# Recognition of TusB by a Nanobody: A Case Study in Stepwise Mutation

The target is the sulfurtransferase complex subunit TusB from Oceanospirillaceae.

Target sequence: MIVHTLFSDSPDTLSQVVAALLPGDVVLLAGDGCYQNARAKQVTPDADLFMLIEDARVRGVNDATARLISDTEWVTLTAESQQVMSWF

Starting binder, a nanobody, with both chains numbered sequentially as shown: QVQLQESGGGLVQAGGSLRLSCTASGRISRRYSIGWFRQAPGKEREFVATVEWLIGRTDYADSVKGRFTISRDNAKNTVYLQMNSLKPEDTAVYYCAAARWEGGRDPDDYDYWGQGTQVTVSS

This is the structural model for those sequences.
């Protein structure tokens, strides 16, 4: 399982993530990627979608459709993954 | 298709400790929560603790917080319930259960159940 971490608010970068996404992979919204919360849910409706709770809070992202996770849960998710891909 | 097997139950004096194990087979490891529930004679099954496998998120019933610890071992596909400072009211059959994703406190959300292991705490 690969964790695709989206750091960008660019729709083009999200499209690249979608194109690379394999069954069982996870999408994690981090940094400015949190602004794509609603769009990410629409284009990855069957994927496991997470968002960092602190990054969402500081950006005022209050209507999370993604599952909010803590930094500790982020570490655990990374430990369960085979690879992390970061997208800017 | 998930199979669960509990072990580690027994008789223990009040104040003592036991560690329960729940071994999961098949495809359980990454998408499931594993929960512990207990049922005393004449009572409804009650929530004890749960852990989400993928992110490690845990929850505990108020009656066991600080005394019980749930943990997981990915290499063995095993969830443990460490029970410390046991009381006679902890006497019950303990069931391991599995739910997809966020297993809550509601037993109806759990799709797979073990056969149960007896824990008896003498005063």
């Amino acid at each position: 399982m690969i964790v695709h971490t989206l750091f960008s608010d660019s729709p083009d970068t999200l499209s690249q993530v979608v194109a690379a996404l394999l069954p069982g992979d996870v999408v994690l919204l981090a940094g400015d990627g949190c602004y794509q919360n609603a769009r990410a849910k629409q284009v990855t409706p069957d994927a496991d979608l997470f968002m960092l709770i602190e990054d969402a809070r500081v950006r005022g992202v209050n209507d999370a459709t993604a599952r909010l996770i803590s930094d500790t849960e982020w570490v655990t998710l990374t430990a369960e993954s085979q690879q992390v891909m970061s997208w800017f | 298709q998930v199979q669960l097997q509990e072990s580690g139950g027994g008789l223990v004096q009040a104040g003592g400790s036991l560690r329960l194990s729940c071994t999961a087979s098949g495809r359980i490891s990454r998408r499931y929560s594993i929960g512990w529930f207990r049922q005393a004679p004449g009572k409804e099954r009650e929530f004890v603790a749960t852990v989400e496998w993928l992110i490690g998120r845990t929850d505990y019933a108020d009656s066991v917080k600080g005394r019980f610890t749930i943990s997981r071992d990915n290499a063995k596909n095993t969830v443990y319930l460490q029970m410390n400072s046991l009381k006679p009211e902890d006497t019950a059959v303990y069931y391991c259960a599995a739910a997809r994703w966020e297993g809550g406190r509601d037993p109806d959300d759990y799709d797979y159940w073990g056969q149960g292991t007896q824990v008896t705490v003498s005063s």

The structures and outcomes described here were all computed; no affinity was measured.

## Step 1: Trp53Leu and Arg105Tyr

Together, Trp53Leu in CDR2 and Arg105Tyr in CDR3 of the binder were predicted to strengthen binding to the target. Trp53 had only grazed the target's Glu80, and Leu53 made no lasting contact; residue 105 touched nothing on the target before or after. Nearby, the binder's Leu54 gained packing against Met1 but lost Glu80, and Trp101 no longer packed against Asp48. These mixed changes do not explain the gain, nor show which mutation produced it. Both were carried into the working design.

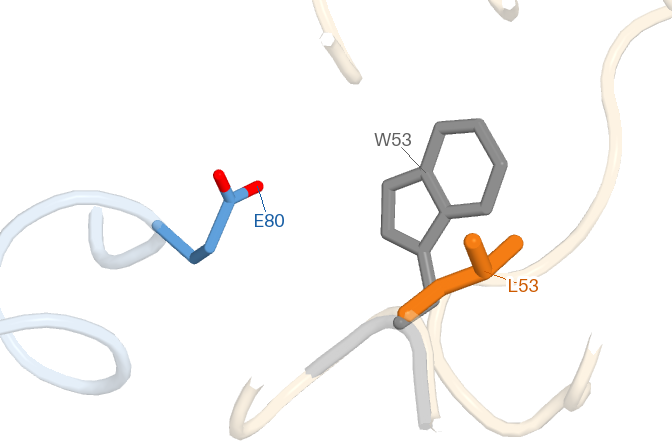
Trp53Leu in close-up, with the old side chain in gray, the new one in orange and the target's Glu80 in blue. The close-ups each come from a single predicted structure, whose polar contacts are dashed; a bond that most other predictions lack is treated as absent in the text.

## Step 2: Ile55Lys

The Ile55Lys form of the binder was predicted to grip the target far less tightly than the working design. Ile55, in CDR2, had packed against the target's Phe50 and Glu73. The model gave no reliable placement for Lys55, so its new contacts cannot be described. A likely reason for the loss is that a charged side chain replaced a greasy one beside an aromatic ring. Ile55 stayed.

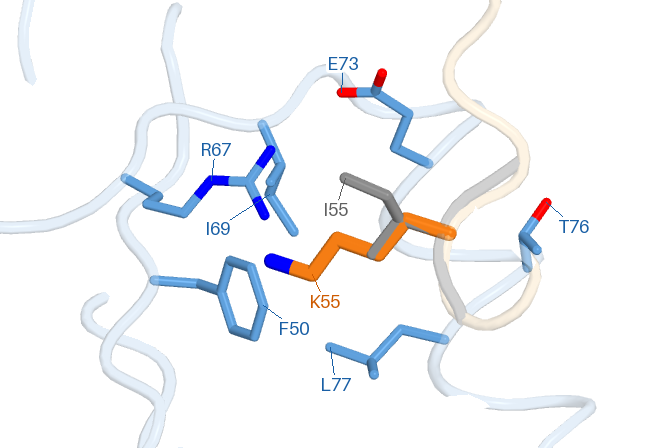
Ile55Lys laid onto the earlier design's pose, near the target's Phe50, Glu73 and Leu77.

## Step 3: Arg31Leu, Leu54Tyr and Gly56Thr

When introduced into this binder together, Arg31Leu in CDR1 and Leu54Tyr and Gly56Thr in CDR2 were predicted to impair binding severely. Arg31 had formed a salt bridge with the target's Asp48 and a hydrogen bond to the backbone of Gly24. Leu54 had packed against Met1, Phe50 and Leu77, while Gly56 came only marginally near Thr76. The variant's pose was too uncertain to read. Leucine cannot replace arginine's charge, which may have contributed, but the three effects cannot be separated. None was kept.

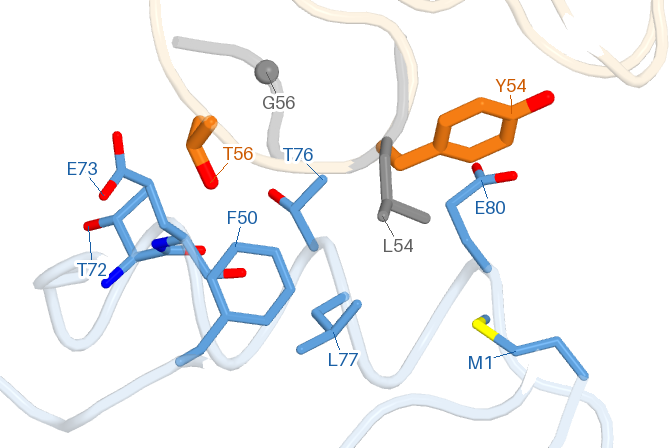
Leu54Tyr and Gly56Thr laid onto the earlier design's pose, near the target's Met1, Phe50, Thr76 and Leu77.

## Step 4: Ile55Leu and Glu102Asn

The variant with Ile55Leu in CDR2 and Glu102Asn in CDR3 looked, by prediction, like a worse binder than the working design. Leu55 packed against the target's Leu77 but gave up Phe50 and Glu73. Glu102 had paired with Arg67 through a salt bridge; Asn102 held no steady contact. The binder's Trp101 gained packing on Asp48 and Phe50, and Leu54 exchanged Phe50 for Glu80. Asparagine's lack of charge probably cost the pairing with Arg67, though the share owed to each mutation is unknown. The working design was unchanged.

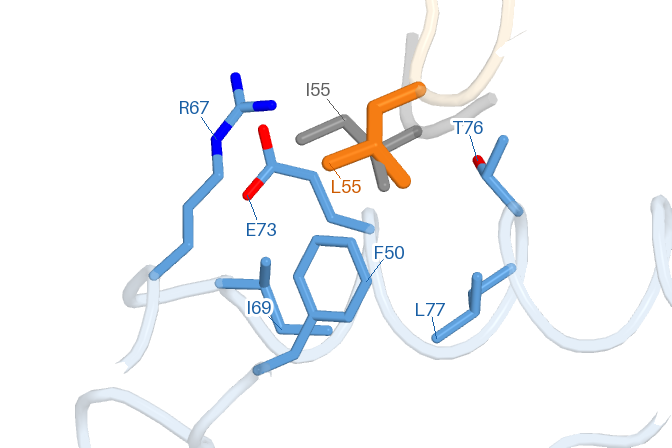
Ile55Leu in close-up, with the target's Phe50, Glu73 and Leu77.

## Step 5: Arg31Leu and Glu52Tyr

With Arg31Leu in CDR1 and Glu52Tyr in CDR2, the binder's affinity for the target was estimated to be much lower than that of the working design. Arg31 had bridged to the target's Asp48, and Glu52 had formed a salt bridge with Arg67. No dependable pose emerged for either replacement. Both mutations removed a charge that had faced its opposite on the target, a plausible reason for the loss, although the pair cannot be untangled. Both were dropped.

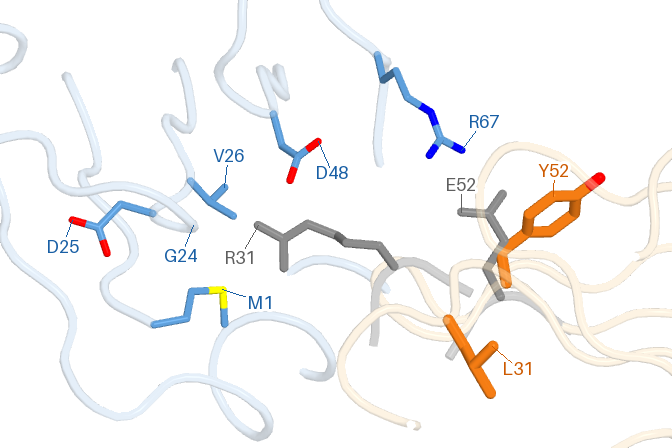
Arg31Leu and Glu52Tyr laid onto the earlier design's pose, near the target's Gly24, Asp48 and Arg67.

## Step 6: Arg31Pro

Arg31Pro, a single mutation in CDR1 of the binder, was predicted to weaken binding to the target greatly. Arg31 had held Asp48 by a salt bridge and the backbone of Gly24 by a hydrogen bond, and Pro31 made no steady contact with either. The binder's Leu54 also lost its packing against Met1. Proline's side chain has neither charge nor hydrogen-bonding groups, which probably accounts for much of the loss. Arg31 remained in the working design.

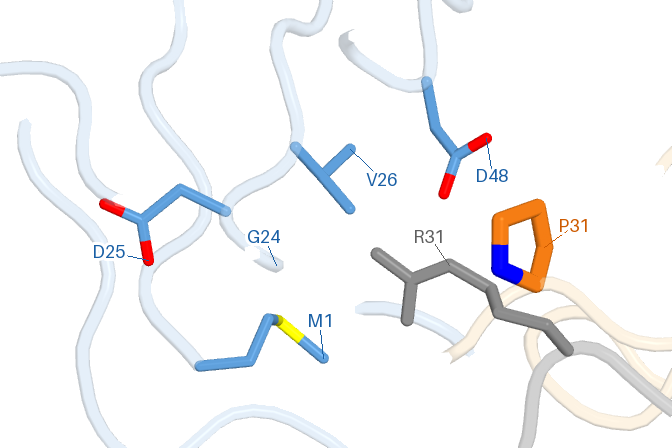
Arg31Pro in close-up, with the target's Met1, Gly24 and Asp48.

## Step 7: Arg31Leu and Glu102Leu

The form of the binder carrying Arg31Leu in CDR1 and Glu102Leu in CDR3 was predicted to grip the target far less tightly. In the working design, Arg31 engaged the target's Asp48 and Gly24, while Glu102 engaged Arg67. The variant's arrangement could not be modelled with confidence. Leucine is uncharged, so both salt bridges were presumably forfeited, but their relative weight stays open. Neither mutation was carried forward.

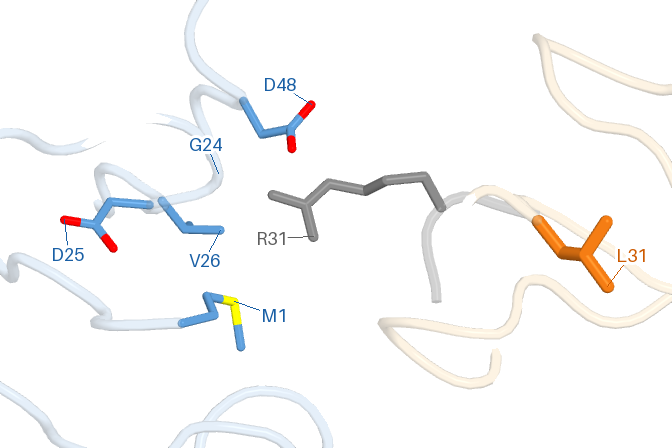
Arg31Leu laid onto the earlier design's pose, near the target's Gly24 and Asp48.

## Step 8: Leu54His and Ile55Gln

When introduced into this binder, the CDR2 pair Leu54His and Ile55Gln was predicted to impair binding to the target severely. Leu54 had packed against Met1, Phe50 and Leu77, and Ile55 against Phe50 and Glu73. Where His54 and Gln55 would settle was unclear. Two greasy side chains had given way to more polar ones beside a largely nonpolar patch, a likely cause, though the result does not divide the blame. The working design kept both original residues.

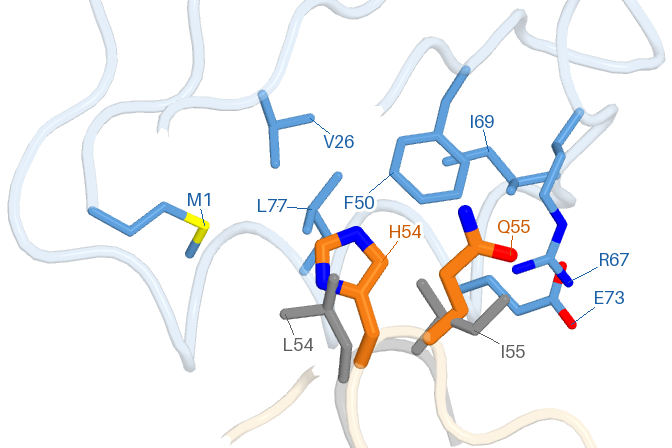
Leu54His and Ile55Gln laid onto the earlier design's pose, near the target's Met1, Phe50, Glu73 and Leu77.

## Step 9: Arg30Tyr

The Arg30Tyr variant looked, by prediction, like a worse binder than the working design. Arg30, in CDR1, had formed a salt bridge with the target's Glu80. Tyr30 instead packed against Met1 and made a hydrogen bond to the backbone of Gly24, while the binder's Leu54 lost its own contact with Met1. The bulky aromatic ring may have displaced Leu54 there, so that one contact was bought with another. Arg30 was retained.

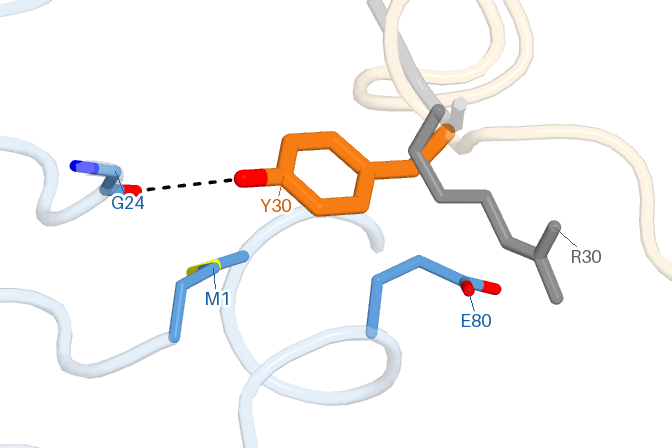
Arg30Tyr in close-up, with the target's Met1, Gly24 and Glu80.

## Step 10: Arg30Asn

The affinity of the Arg30Asn variant for the target was estimated to be higher than that of the working design. At this CDR1 position, the salt bridge from Arg30 to the target's Glu80 disappeared, and Asn30 made only slight contact with the same residue. The listed contacts therefore do not explain the improvement; by themselves they would suggest a loss. Asn30 entered the working design.

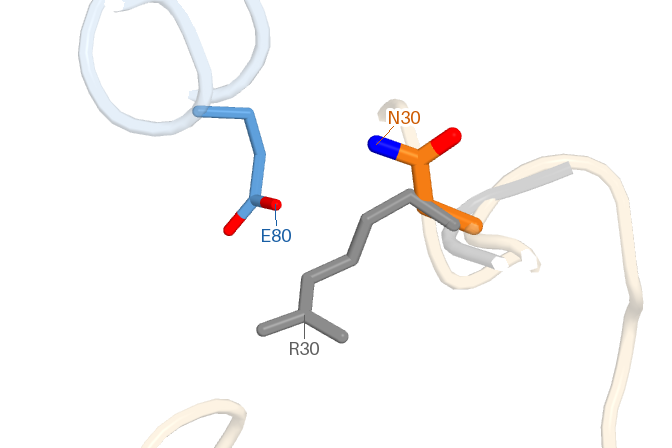
Arg30Asn in close-up, with the target's Glu80.

## Step 11: Ser29Asn and Arg31Lys

Ser29Asn and Arg31Lys, both in CDR1 of the binder, were predicted to leave binding to the target about as it was. Residue 29 had no steady target contact before or after. Lys31 reproduced what Arg31 had done, with a salt bridge to Asp48 and a hydrogen bond to the backbone of Gly24. Lysine keeps the positive charge, which probably explains why little changed. The working design was not altered.

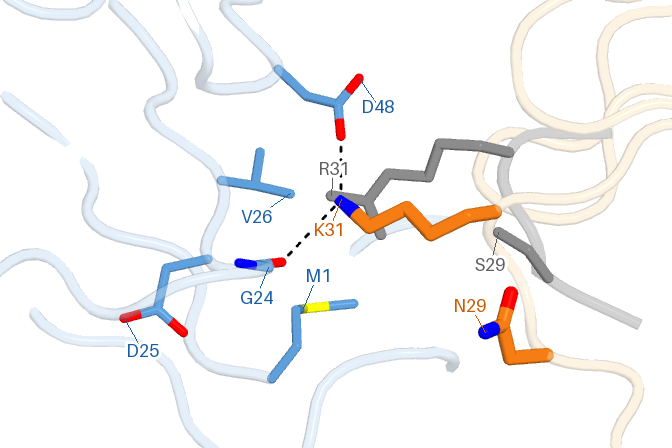
Arg31Lys and Ser29Asn in close-up, with the target's Gly24 and Asp48.

## Step 12: Ile55Leu and Glu102Ser

The form of the binder with Ile55Leu in CDR2 and Glu102Ser in CDR3 was predicted to grip the target less tightly. Leu55 moved from the target's Phe50 and Glu73 to Leu77, and Ser102 lost the salt bridge and packing that Glu102 had made with Arg67. Elsewhere in the binder, Leu54 lost Phe50 and Asn74 lost its hydrogen bond to Glu80. Serine, being small and neutral, probably could not stand in for glutamate, but Leu55 may have contributed too. Both were set aside.

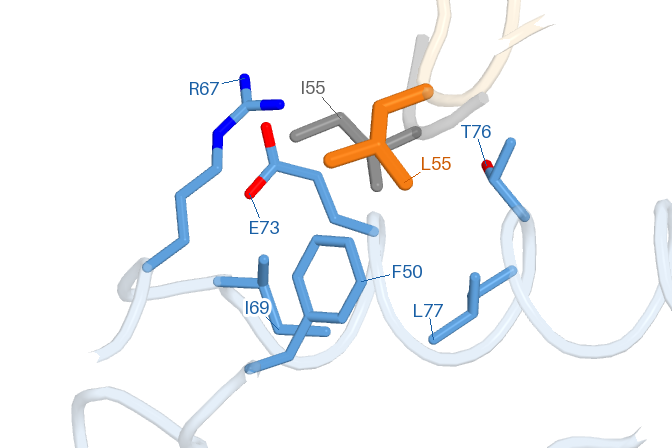
Ile55Leu in close-up, with the target's Phe50, Glu73 and Leu77.

## Step 13: Arg31Asn, Ile55Thr and Glu102Trp

When introduced into this binder together, Arg31Asn in CDR1, Ile55Thr in CDR2 and Glu102Trp in CDR3 were predicted to impair binding drastically. The original residues had contacted, in turn, Asp48 and Gly24, Phe50 and Glu73, and Arg67 of the target. No trustworthy pose was available for the replacements. Two charges that had paired with the target were gone, a probable factor, but no single mutation can be held responsible. The working design stood.

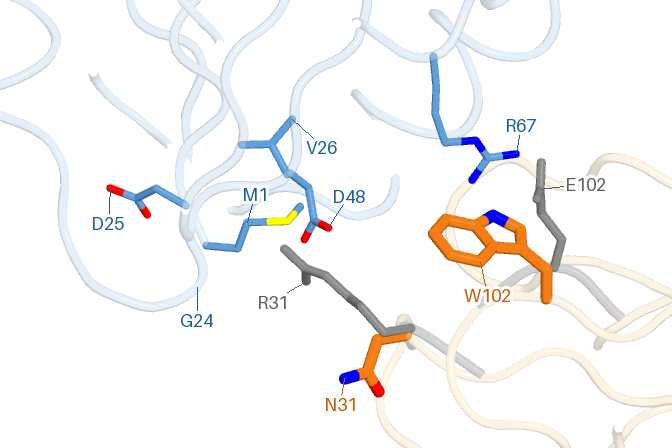
Glu102Trp and Arg31Asn laid onto the earlier design's pose, near the target's Gly24, Asp48 and Arg67.

## Step 14: Glu52Gly, Leu53Asp and Gly56Met

The variant combining Glu52Gly, Leu53Asp and Gly56Met, all in CDR2, looked, by prediction, like a far worse binder than the working design. Glu52 had formed a salt bridge with the target's Arg67, whereas Leu53 and Gly56 had only brushed Glu80 and Thr76. The new positions were not modelled reliably. Glycine has no side chain with which to pair with Arg67, and Asp53 placed a negative charge near Glu80; either may have hurt. None of the three was adopted.

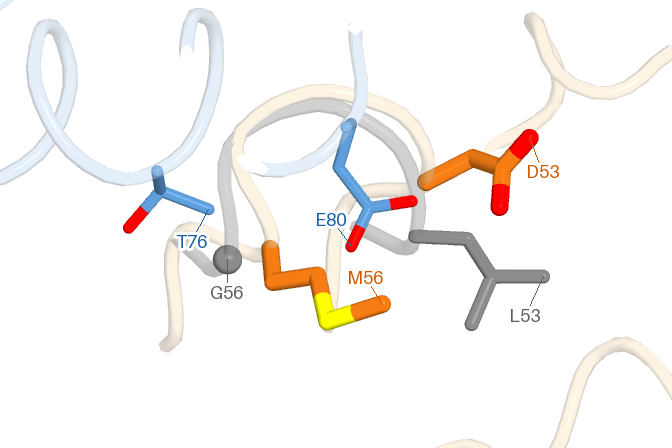
Gly56Met and Leu53Asp in close-up, with the target's Thr76 and Glu80.

## Step 15: Arg31Lys and Ala99Val

With Arg31Lys in CDR1 and Ala99Val in CDR3, the binder's affinity for the target was estimated to be close to that of the working design. Lys31 again kept the salt bridge to Asp48 and the hydrogen bond to the backbone of Gly24. Residue 99 had no steady target contact in either form. The conserved positive charge at position 31 fits the small effect. The working design stayed as it was.

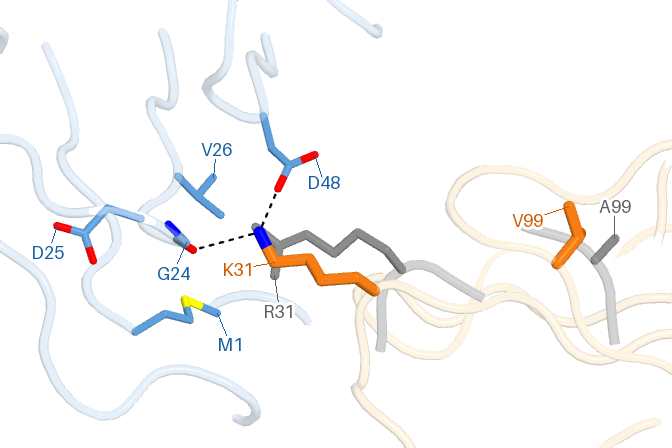
Arg31Lys and Ala99Val in close-up, with the target's Gly24 and Asp48.

## Step 16: Glu52Arg, Glu102Asn and Tyr105Arg

Glu52Arg in CDR2, with Glu102Asn and Tyr105Arg in CDR3 of the binder, was predicted to weaken binding to the target greatly. Glu52 and Glu102 had both formed salt bridges with the target's Arg67; Tyr105 had touched nothing steadily. The variant's pose was unreliable. Arg52 would bring positive charge toward a positive residue, so repulsion is a reasonable suspicion, though the mutations were not tested apart. All were discarded.

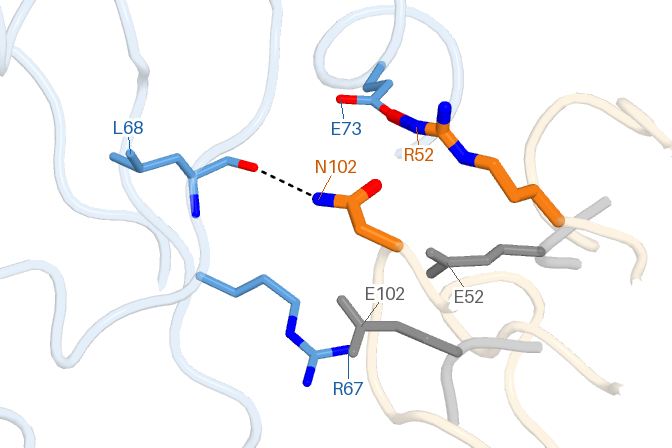
Glu52Arg and Glu102Asn in close-up, with the target's Arg67, Leu68 and Glu73.

## Step 17: Leu54His, Ile55Val and Glu102Lys

The form of the binder with Leu54His and Ile55Val in CDR2 and Glu102Lys in CDR3 was predicted to grip the target far less tightly. Leu54 had packed against the target's Phe50, Leu77 and Glu80, Ile55 against Phe50 and Glu73, and Glu102 had paired with Arg67. The replacements could not be placed with confidence. Lys102 reversed the charge facing Arg67, a likely contributor, but its share cannot be isolated. The working design was left alone.

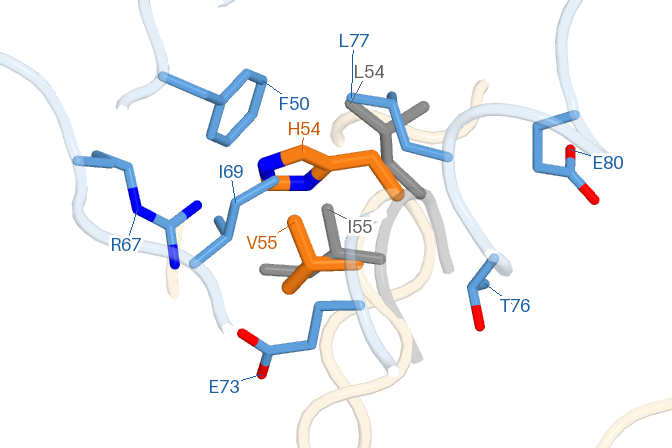
Leu54His and Ile55Val laid onto the earlier design's pose, near the target's Phe50, Glu73, Leu77 and Glu80.

## Step 18: Arg31Lys, Ala99Val and Arg100Asp

When introduced into this binder together, Arg31Lys in CDR1 and Ala99Val and Arg100Asp in CDR3 were predicted to improve binding to the target. Lys31 kept its contacts with Asp48 and Gly24, and residues 99 and 100 had no steady target contact before or after. Since the first two mutations had made little difference without the third, Arg100Asp is the probable source of the gain. How it acted is unclear: Asn30 gained packing and a hydrogen bond to the backbone of Glu80, and Ile55 gained Leu77, while Asn74 lost its bond to Glu80. All three mutations were carried forward.

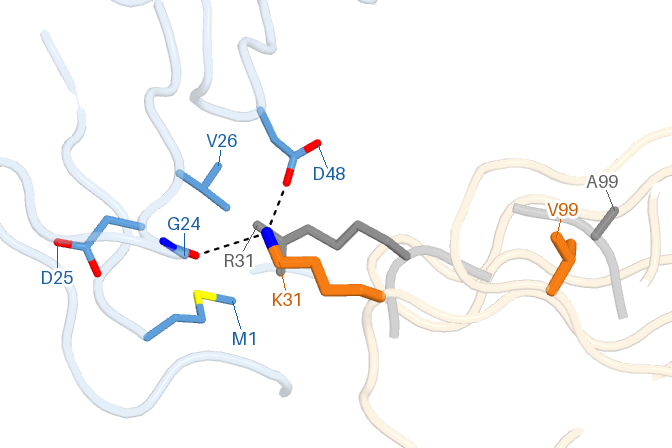
Arg31Lys and Ala99Val in close-up, with the target's Gly24 and Asp48.

## The resulting design

This last working design was the best overall, and was predicted to bind far better than the starting binder. It carries Arg30Asn, Arg31Lys, Trp53Leu, Ala99Val, Arg100Asp and Arg105Tyr. Its modelled interface merits moderate confidence.

Best design: QVQLQESGGGLVQAGGSLRLSCTASGRISNKYSIGWFRQAPGKEREFVATVELLIGRTDYADSVKGRFTISRDNAKNTVYLQMNSLKPEDTAVYYCAAVDWEGGYDPDDYDYWGQGTQVTVSS

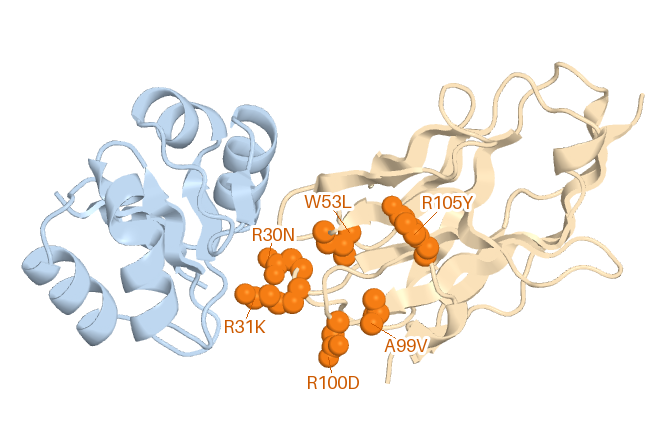
The whole final complex, with the target in pale blue, the binder in pale orange and the side chains that differ from the start as orange spheres.

## What this target wants from a binder

The predictions favor a binder that matches the target's charges around a small greasy center. At position 31, they favor a positive side chain facing Asp48 and Gly24: lysine served about as well as arginine, proline alone was very damaging, and leucine and asparagine appeared only in combinations that failed badly.

At the center, Leu54 and Ile55 lie against Phe50 and Leu77, with Ile55 also touching Glu73. Lysine at 55 was harmful by itself. Other replacements at 54 and 55 always came with further mutations, so the preference for the original residues is likely rather than proven, even against leucine or valine at 55.

Glu52 and Glu102 both face the target's Arg67, and the predictions favor keeping their negative charge. Every variant that lost either one scored worse, but always alongside other changes. Arg57, which bridges to Glu73 and bonds to the backbone of Leu68, was never varied, so its importance is only inferred.

Near Glu80, asparagine at position 30 was favored over arginine, and arginine over tyrosine. Arg72 and Lys76 of the binder's framework also pair with Glu80 in the best design, so that acidic residue is not left unmatched. Aspartate at 100 appears helpful without touching the target, a reminder that contacts do not explain everything.

The changes to avoid, on these predictions, are loss of the positive charge at 31, a charged side chain at 55 and, more tentatively, positive charge at 52 or 102 beside Arg67.